The surface this nanobody covers on its target, a bacterial anaerobic benzoate catabolism transcriptional regulator, is made of several helices and their adjoining loops, with charged and polar side chains interspersed among aliphatic ones. All structures and outcomes here come from comparing computed models, not from measurement.

Target sequence: MSIESKSILDIFARNVKKRRNELGISQEKLAELSGLHRTYIGMIERSEKNITLLNIQKISKALNVEISTLLKEE

Starting binder sequence: EVQLVESGGGLVQPGRSLTLSCAASGSISDIDTMGWYRQAPGKQRELVAAILPRGINYADSVKGRFTISRDNAKNSIYLQMNSLRPEDTALYYCARPRPRSSFGMYWGQGTQVTVSS

Predicted complex (target, then binder):
Amino acid sequence: MSIESKSILDIFARNVKKRRNELGISQEKLAELSGLHRTYIGMIERSEKNITLLNIQKISKALNVEISTLLKEE
Amino acid sequence: EVQLVESGGGLVQPGRSLTLSCAASGSISDIDTMGWYRQAPGKQRELVAAILPRGINYADSVKGRFTISRDNAKNSIYLQMNSLRPEDTALYYCARPRPRSSFGMYWGQGTQVTVSS
């Protein structure tokens, strides 16, 4: 089995979901808080979109967490 | 250091009301993200209500019955619980996020709410 790292999209998706669940908010509420469409949030959490840097920033602000924390593999 | 202290729990009959309070102290300059969670025996902790920077979020099971509010002058949030039901019986916790550079939450010790005849 390869020892390659997970993609950055998978890392971001996992961290967004983790933080959203810590705050207890739905994908629809996150979409509202970030100014993004609910289907876009769903696609991000399924690693189905190559998210833009500006949209990463919108999600970071909505989740009250630094961008660097959302991009860090754990 | 952040400390969260809940109060206002108790034993009440179904249909009655209670108001919970959570006083926050320590290095808190950001009370705009705080919430109430609850845990019944043998169950996972669940969201009840949260104040977020751009709005308020309620669990479906409490919408229309519970209201979260805040008093920034007192560094406090409140949970008005109306039309209480036996299934609302739980230990209620106040919580807020840790600083933005990490995941995790600060939790209070909890206040017991028991709804029973």

Numbering runs sequentially along each chain, with no antibody scheme. Each candidate is built on the best design so far, the reference, and compared with it.

The first candidate puts valine in place of Phe103, a CDR3 residue lying against target Asn15, Lys18, Arg19, Thr69 and Leu70. It is likely a far poorer binder than the reference. The model cannot place it reliably; valine is probably too short to span the surface the ring covers.

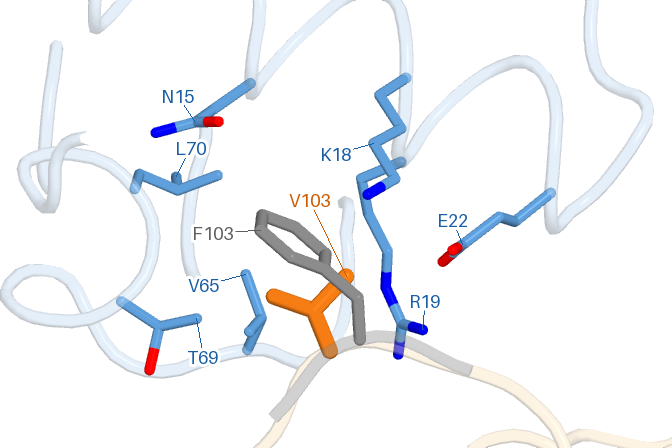
Valine (orange) in place of binder Phe103 (gray), with target residues including Asn15, Lys18, Arg19 and Thr69 in blue. Dashes in these pictures mark polar contacts in a single prediction; the description keeps to bonds found in a majority of the models.

Consider valine in place of Pro53 and leucine in place of Arg54 in CDR2, where the proline has no consistent contact and the arginine rests on target Leu33. The pair improves predicted binding and is carried forward. Val53 meets target Asn64, while Leu54 covers target Leu33 and Ala62. That nonpolar patch plausibly prefers leucine to a charged residue, though neither swap is tested alone.

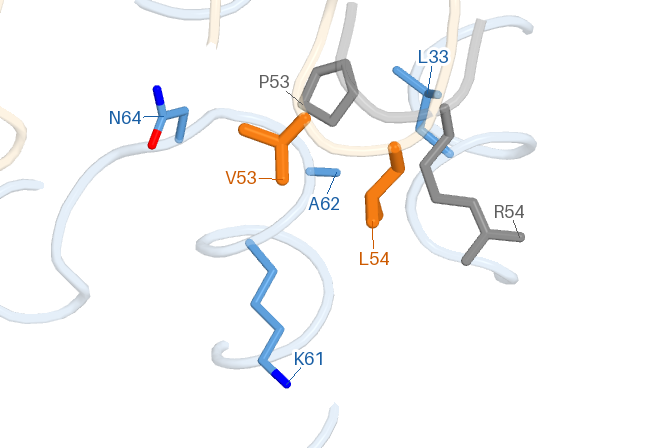
Valine in place of Pro53 and leucine in place of Arg54, beside target Leu33, Lys61, Ala62 and Asn64.

Next come methionine in place of Leu52, alanine in place of Arg100 and asparagine in place of Ser102. Leu52 grazes target Ile25 and Leu33, and Ser102 grazes target Val65 and Thr69. Arg100, in CDR3, lies along target Asn64 and Val65, hydrogen-bonding to Asn64 and, backbone to backbone, to Glu66. This variant is modelled as a compromised binder. Met52 settles against target Leu33 and Ala100 keeps the backbone bond, but positions 53 and 100 both lose target Asn64, which may explain the decline.

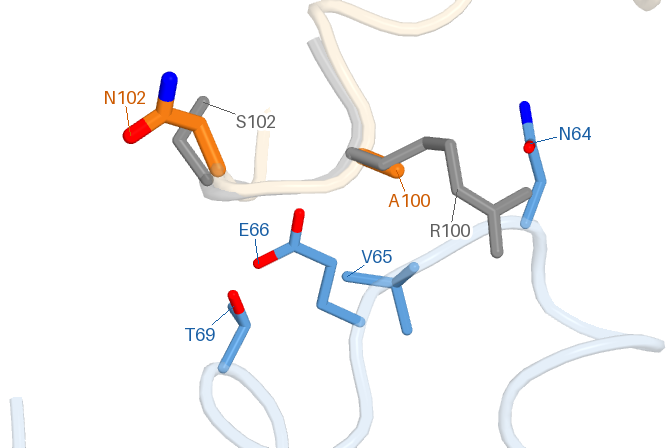
Alanine in place of Arg100 and asparagine in place of Ser102, beside target Asn64, Val65, Glu66 and Thr69.

Glycine in place of Ser101 and methionine in place of Ser102 alter one serine whose backbone bonds to target Thr69 and another that only brushes the surface. Predicted binding stays level, and neither swap is kept. The bond and the light contacts persist, suggesting that these side chains contribute little.

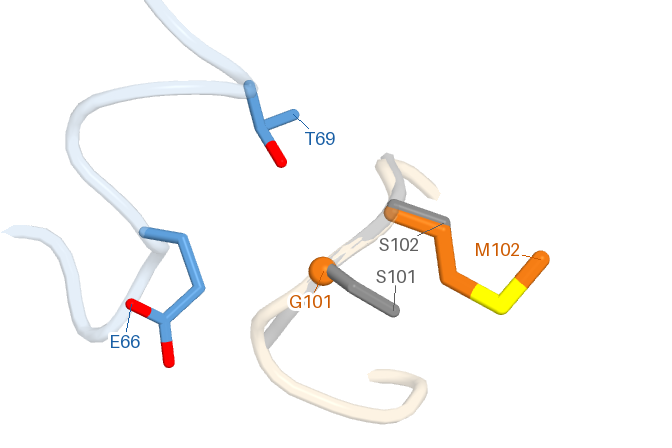
Glycine in place of Ser101 and methionine in place of Ser102, beside target Glu66 and Thr69.

Another candidate has proline in place of Gly55, which skims target Leu33 from CDR2, and aspartate in place of Arg100, which holds the target's Asn64 to Glu66 loop. Of the two designs, the better predicted binder is the reference, by far. No dependable pose emerges. Aspartate may be repelled by target Glu66, and proline may distort CDR2.

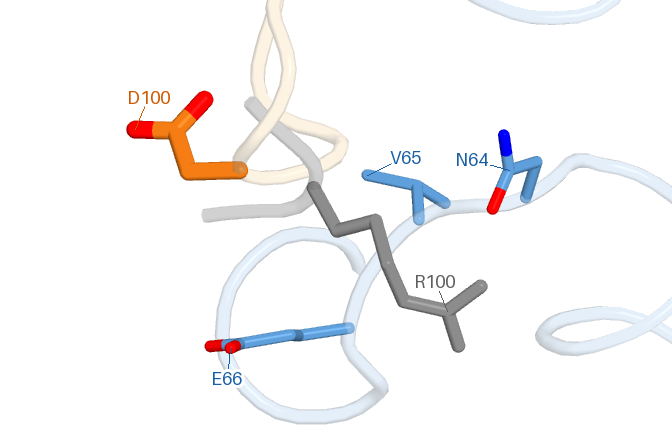
Aspartate in place of Arg100, overlaid on the earlier design's pose beside target Asn64, Val65 and Glu66.

Serine in place of Val53 and asparagine in place of Phe103 change the residue touching target Asn64 and the ring lying between target Arg19 and Thr69. Once they are introduced, the binder is expected to become much weaker. Its placement is uncertain, but both swaps give up nonpolar surface, and the earlier valine result suggests that losing the ring could suffice.

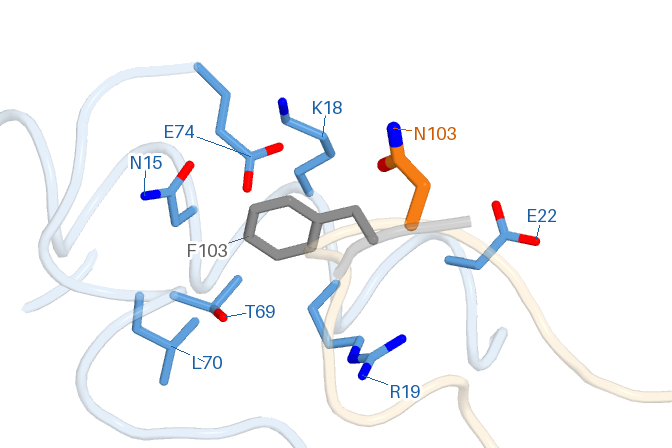
Asparagine in place of Phe103, among target residues including Asn15, Lys18, Arg19 and Thr69.

Leucine in place of Arg100, proline in place of Ser102 and leucine in place of Gly104 arrive together. The arginine holds the target's Asn64 loop, the serine makes glancing contact, and the glycine's backbone bonds to target Glu22. The result is likely a much poorer binder, with no trustworthy pose. Adding proline and removing glycine both restrict the backbone, so CDR3 may no longer take the shape it needs.

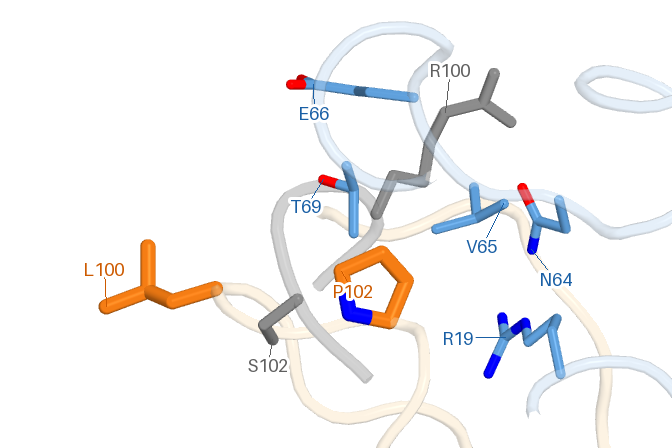
Leucine in place of Arg100 and proline in place of Ser102, overlaid on the earlier design's pose near target Arg19, Asn64, Glu66 and Thr69.

Take glycine in place of Ile31, leucine in place of Ile56 and aspartate in place of Asn57. Ile31, in CDR1, has no stable contact; in CDR2, Ile56 brushes target Lys29 and Asn57 rests against it. The set improves predicted binding and becomes the reference. Gly31 stays unengaged, the Leu56 backbone bonds to target Lys29, and Asp57 contacts target Ile25 and Lys29. A negative charge beside lysine is a plausible reason, although the swaps cannot be separated.

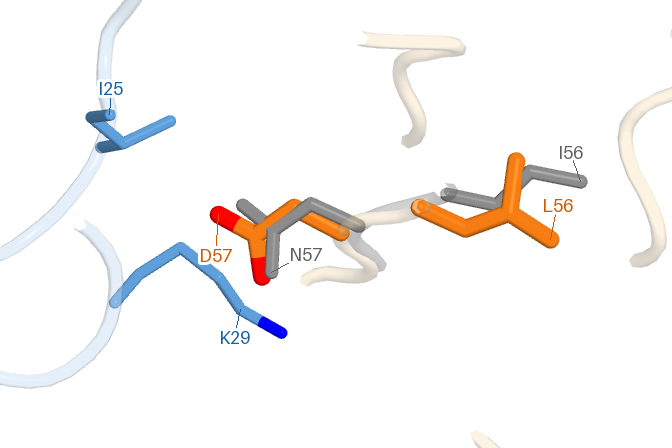
Leucine in place of Ile56 and aspartate in place of Asn57, beside target Ile25 and Lys29.

Asparagine in place of Ser101 and serine in place of Phe103 affect two neighbours of target Thr69, one bonded through its backbone and one touching through its ring. The variant is modelled as a severely compromised binder. Asn101 retains the bond, but Ser103 scarcely reaches target Lys18 and Glu22. The vacated ring site is the likeliest cause.

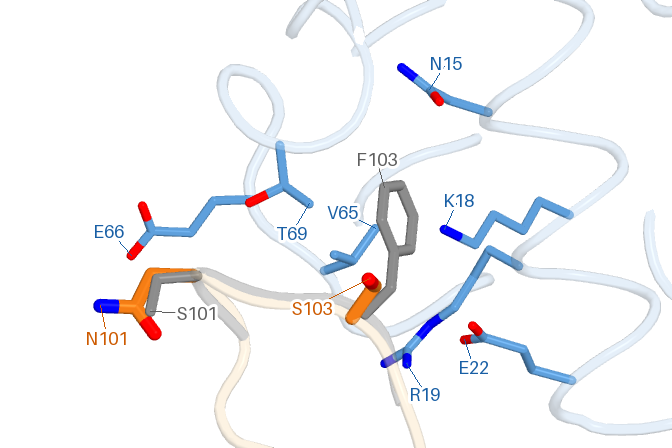
Asparagine in place of Ser101 and serine in place of Phe103, near target Asn15, Lys18, Arg19, Glu22 and Thr69.

Lysine in place of Arg100 and leucine in place of Phe103 preserve the positive charge at the target's Asn64 loop and the nonpolar character beside its Arg19. Given both, predicted binding drops. Lys100 gains a backbone bond to target Thr69 but lacks the hydrogen bond to Asn64, while Leu103 keeps the ring's partners except target Leu70. Leucine's bulk may be why this costs less than the smaller replacements for Phe103.

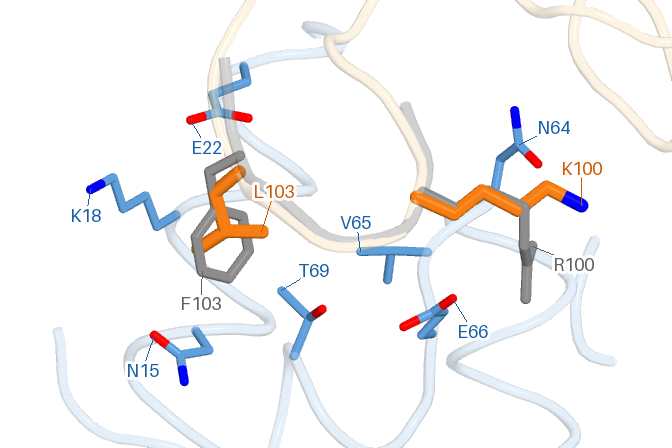
Lysine in place of Arg100 and leucine in place of Phe103, near target Asn15, Lys18, Asn64, Glu66 and Thr69.

Threonine in place of Ser101 adds a methyl group to the residue whose backbone bonds to target Thr69. Of variant and reference, neither is predicted to bind better, so serine stays. Thr101 keeps the bond and also touches target Glu66. This position again appears to work mainly through its backbone.

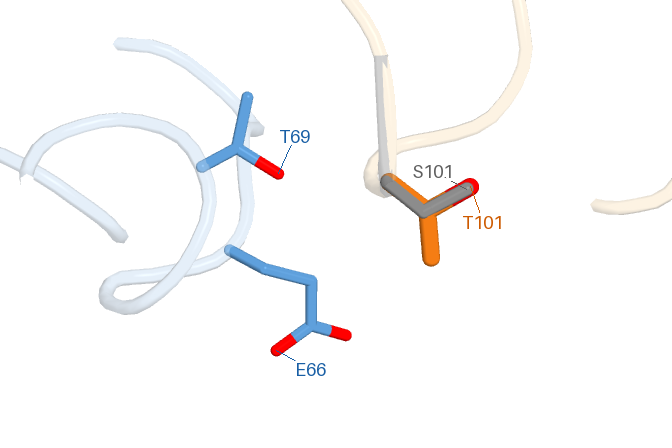
Threonine in place of Ser101, beside target Glu66 and Thr69.

A further candidate carries asparagine in place of Gly31, leucine in place of Val53 and tyrosine in place of Leu56. Gly31 has no regular partner, Val53 touches target Asn64, and the Leu56 backbone bonds to target Lys29. With these swaps, the modelled binder becomes neither tighter nor weaker, and the reference stands. Both contacts survive and Asn31 just reaches target Asn64, so these positions seem to have room for larger residues.

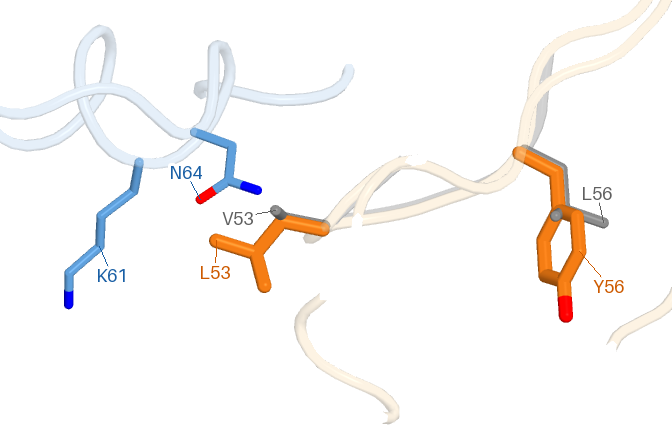
Leucine in place of Val53 and tyrosine in place of Leu56, with target Lys61 and Asn64.

Isoleucine in place of Leu54 and tyrosine in place of both Leu56 and Pro97 follow. Leu54 covers target Leu33, Lys61 and Ala62, Leu56 bonds to target Lys29, and Pro97 in CDR3 skims target Arg19 and Asn64. This is likely a far poorer binder than the reference. Tyr97 hydrogen-bonds to target Arg19 and meets Leu23 and Asn64, but Ile54 retains only target Leu33. Since Tyr56 is tolerated in the preceding candidate, suspicion falls on isoleucine's different branching or crowding by Tyr97, despite its new contacts.

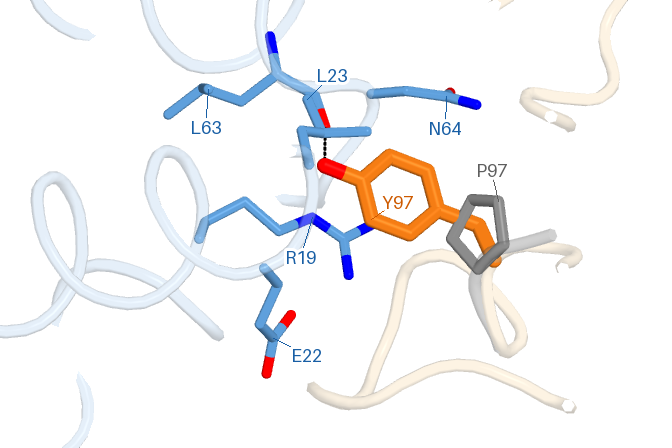
Tyrosine in place of Pro97, near target Arg19, Glu22, Leu23 and Asn64.

Consider histidine in place of Arg100, which runs along target Asn64, Val65 and Glu66. The swap worsens predicted binding. His100 keeps the backbone bond to target Glu66 but loses Asn64, and binder Phe103 slips off target Leu70. This lone swap suggests that arginine's reach and hydrogen bonding matter in their own right.

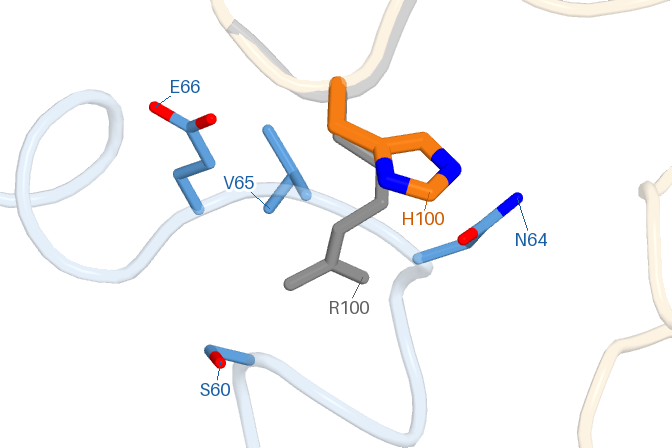
Histidine in place of Arg100, beside target Ser60, Asn64, Val65 and Glu66.

Valine in place of the binder's Thr33 changes a CDR1 residue in faint contact with target Leu23 and Asn64. The variant is modelled as equivalent to the reference and is not adopted. Val33 sits against target Asn64; its similar shape probably lets it stand in for threonine.

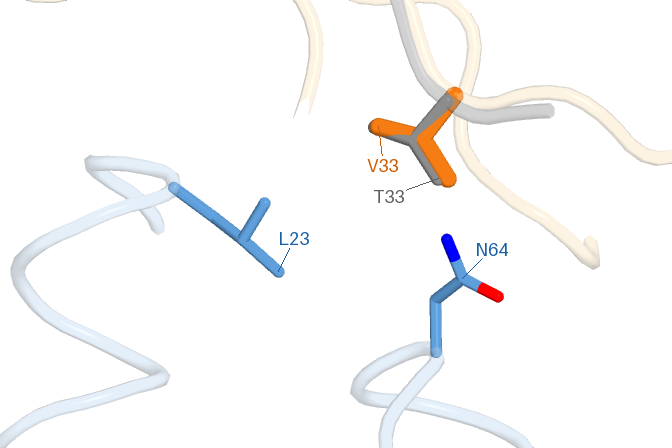
Valine in place of binder Thr33, beside target Leu23 and Asn64.

Histidine in place of Gly55 and alanine in place of Ser102 involve only light contacts, the glycine with target Leu33 and the serine with target Val65 and Thr69. Predicted binding drops steeply, and the model finds no reliable arrangement. The old contacts do not explain this. Because position 102 accepts methionine earlier, a backbone requirement for Gly55 seems the likelier cause.

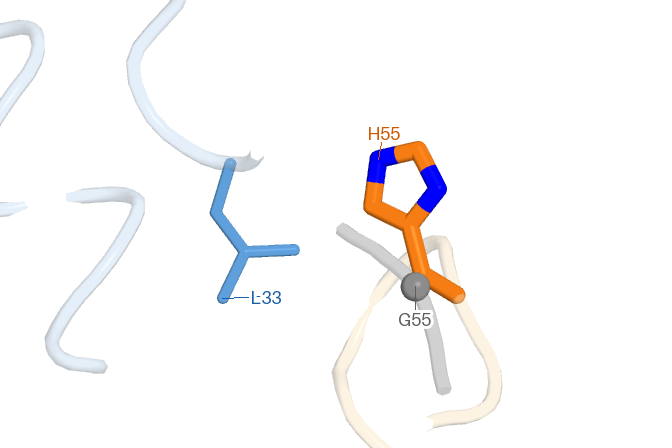
Histidine in place of Gly55, beside target Leu33.

Serine in place of Pro99 changes a CDR3 residue with no lasting target contact. Of the two designs, the better predicted binder is the variant, which becomes the reference. The backbones of Ser99 and Ser102 now both bond to target Arg19, although Phe103 loses target Leu70. Removing proline's constraint probably lets the loop turn its backbone toward the arginine, and the Leu70 contact appears dispensable.

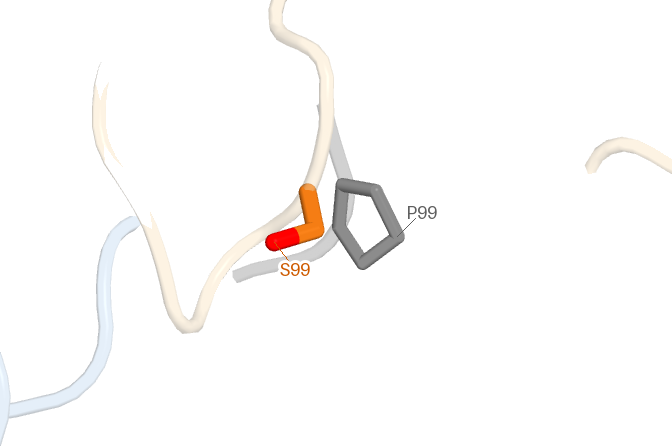
Serine in place of Pro99, with no target residue near enough to be drawn.

Alanine in place of Gly55, leucine in place of Arg100 and isoleucine in place of Ser102 alter residues that respectively graze target Leu33, hold its Asn64 loop and bond to its Arg19. Once they are introduced, the binder is expected to become far weaker. Leu100 lacks the hydrogen bond to target Asn64, and Ile102 the one to target Arg19. Leu54 also loses target Lys61 and Ala62, and Asp57 loses target Ile25, hinting that even a methyl group at position 55 shifts CDR2.

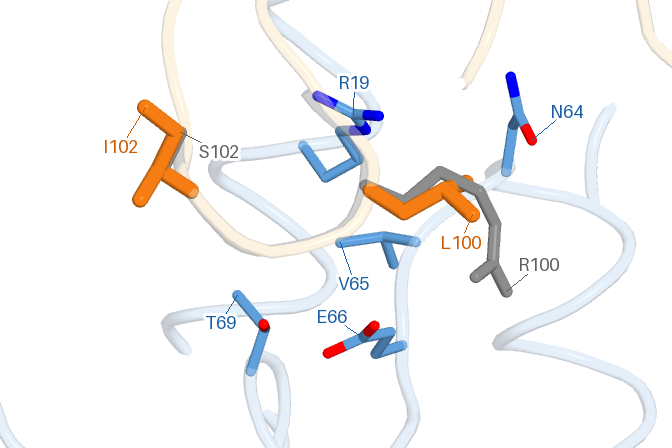
Leucine in place of Arg100 and isoleucine in place of Ser102, near target Arg19, Asn64, Glu66 and Thr69.

The best design overall carries Gly31, Val53, Leu54, Leu56, Asp57 and Ser99. It is predicted to bind far better than the starting nanobody, and its interface is modelled with confidence.

Final binder sequence: EVQLVESGGGLVQPGRSLTLSCAASGSISDGDTMGWYRQAPGKQRELVAAILVLGLDYADSVKGRFTISRDNAKNSIYLQMNSLRPEDTALYYCARPRSRSSFGMYWGQGTQVTVSS

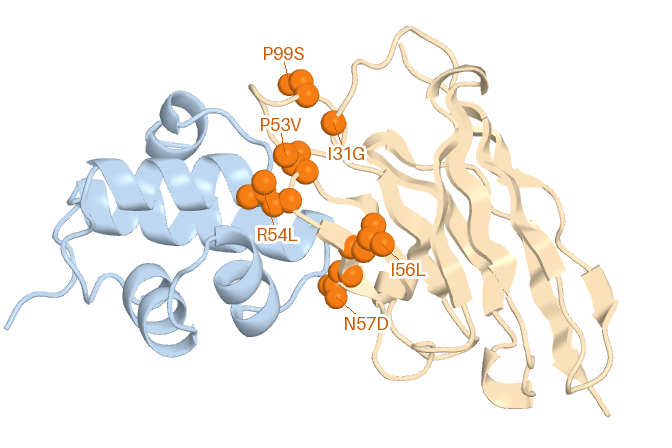
The final complex, with the target pale blue, the binder pale orange and side chains that differ from the start as orange spheres.

Against this target, the predictions favor a CDR3 anchored by the aromatic ring of Phe103, against target Asn15, Lys18, Arg19, Glu22 and Thr69, and by the long, hydrogen-bonding Arg100 along target Asn64 to Glu66. Around these anchors, the loop's backbone bonds to target Arg19, Glu22 and Thr69. Serine is preferred to proline at binder position 99, while position 101 accepts several small residues.

In CDR2, the favored residues, each gained alongside other swaps, are an aliphatic side chain at 53 against target Asn64, leucine at 54 over target Leu33, Lys61 and Ala62, and aspartate at 57, which forms a salt bridge with target Lys29 in the final model. Framework Tyr37 and Leu47 meet target Leu23 and Gly24 but remain untested. The predictions argue against shrinking Phe103 or replacing Arg100 and, less directly, against giving Gly55 a side chain, stiffening CDR3, or combining isoleucine at 54 with a bulky residue at 97.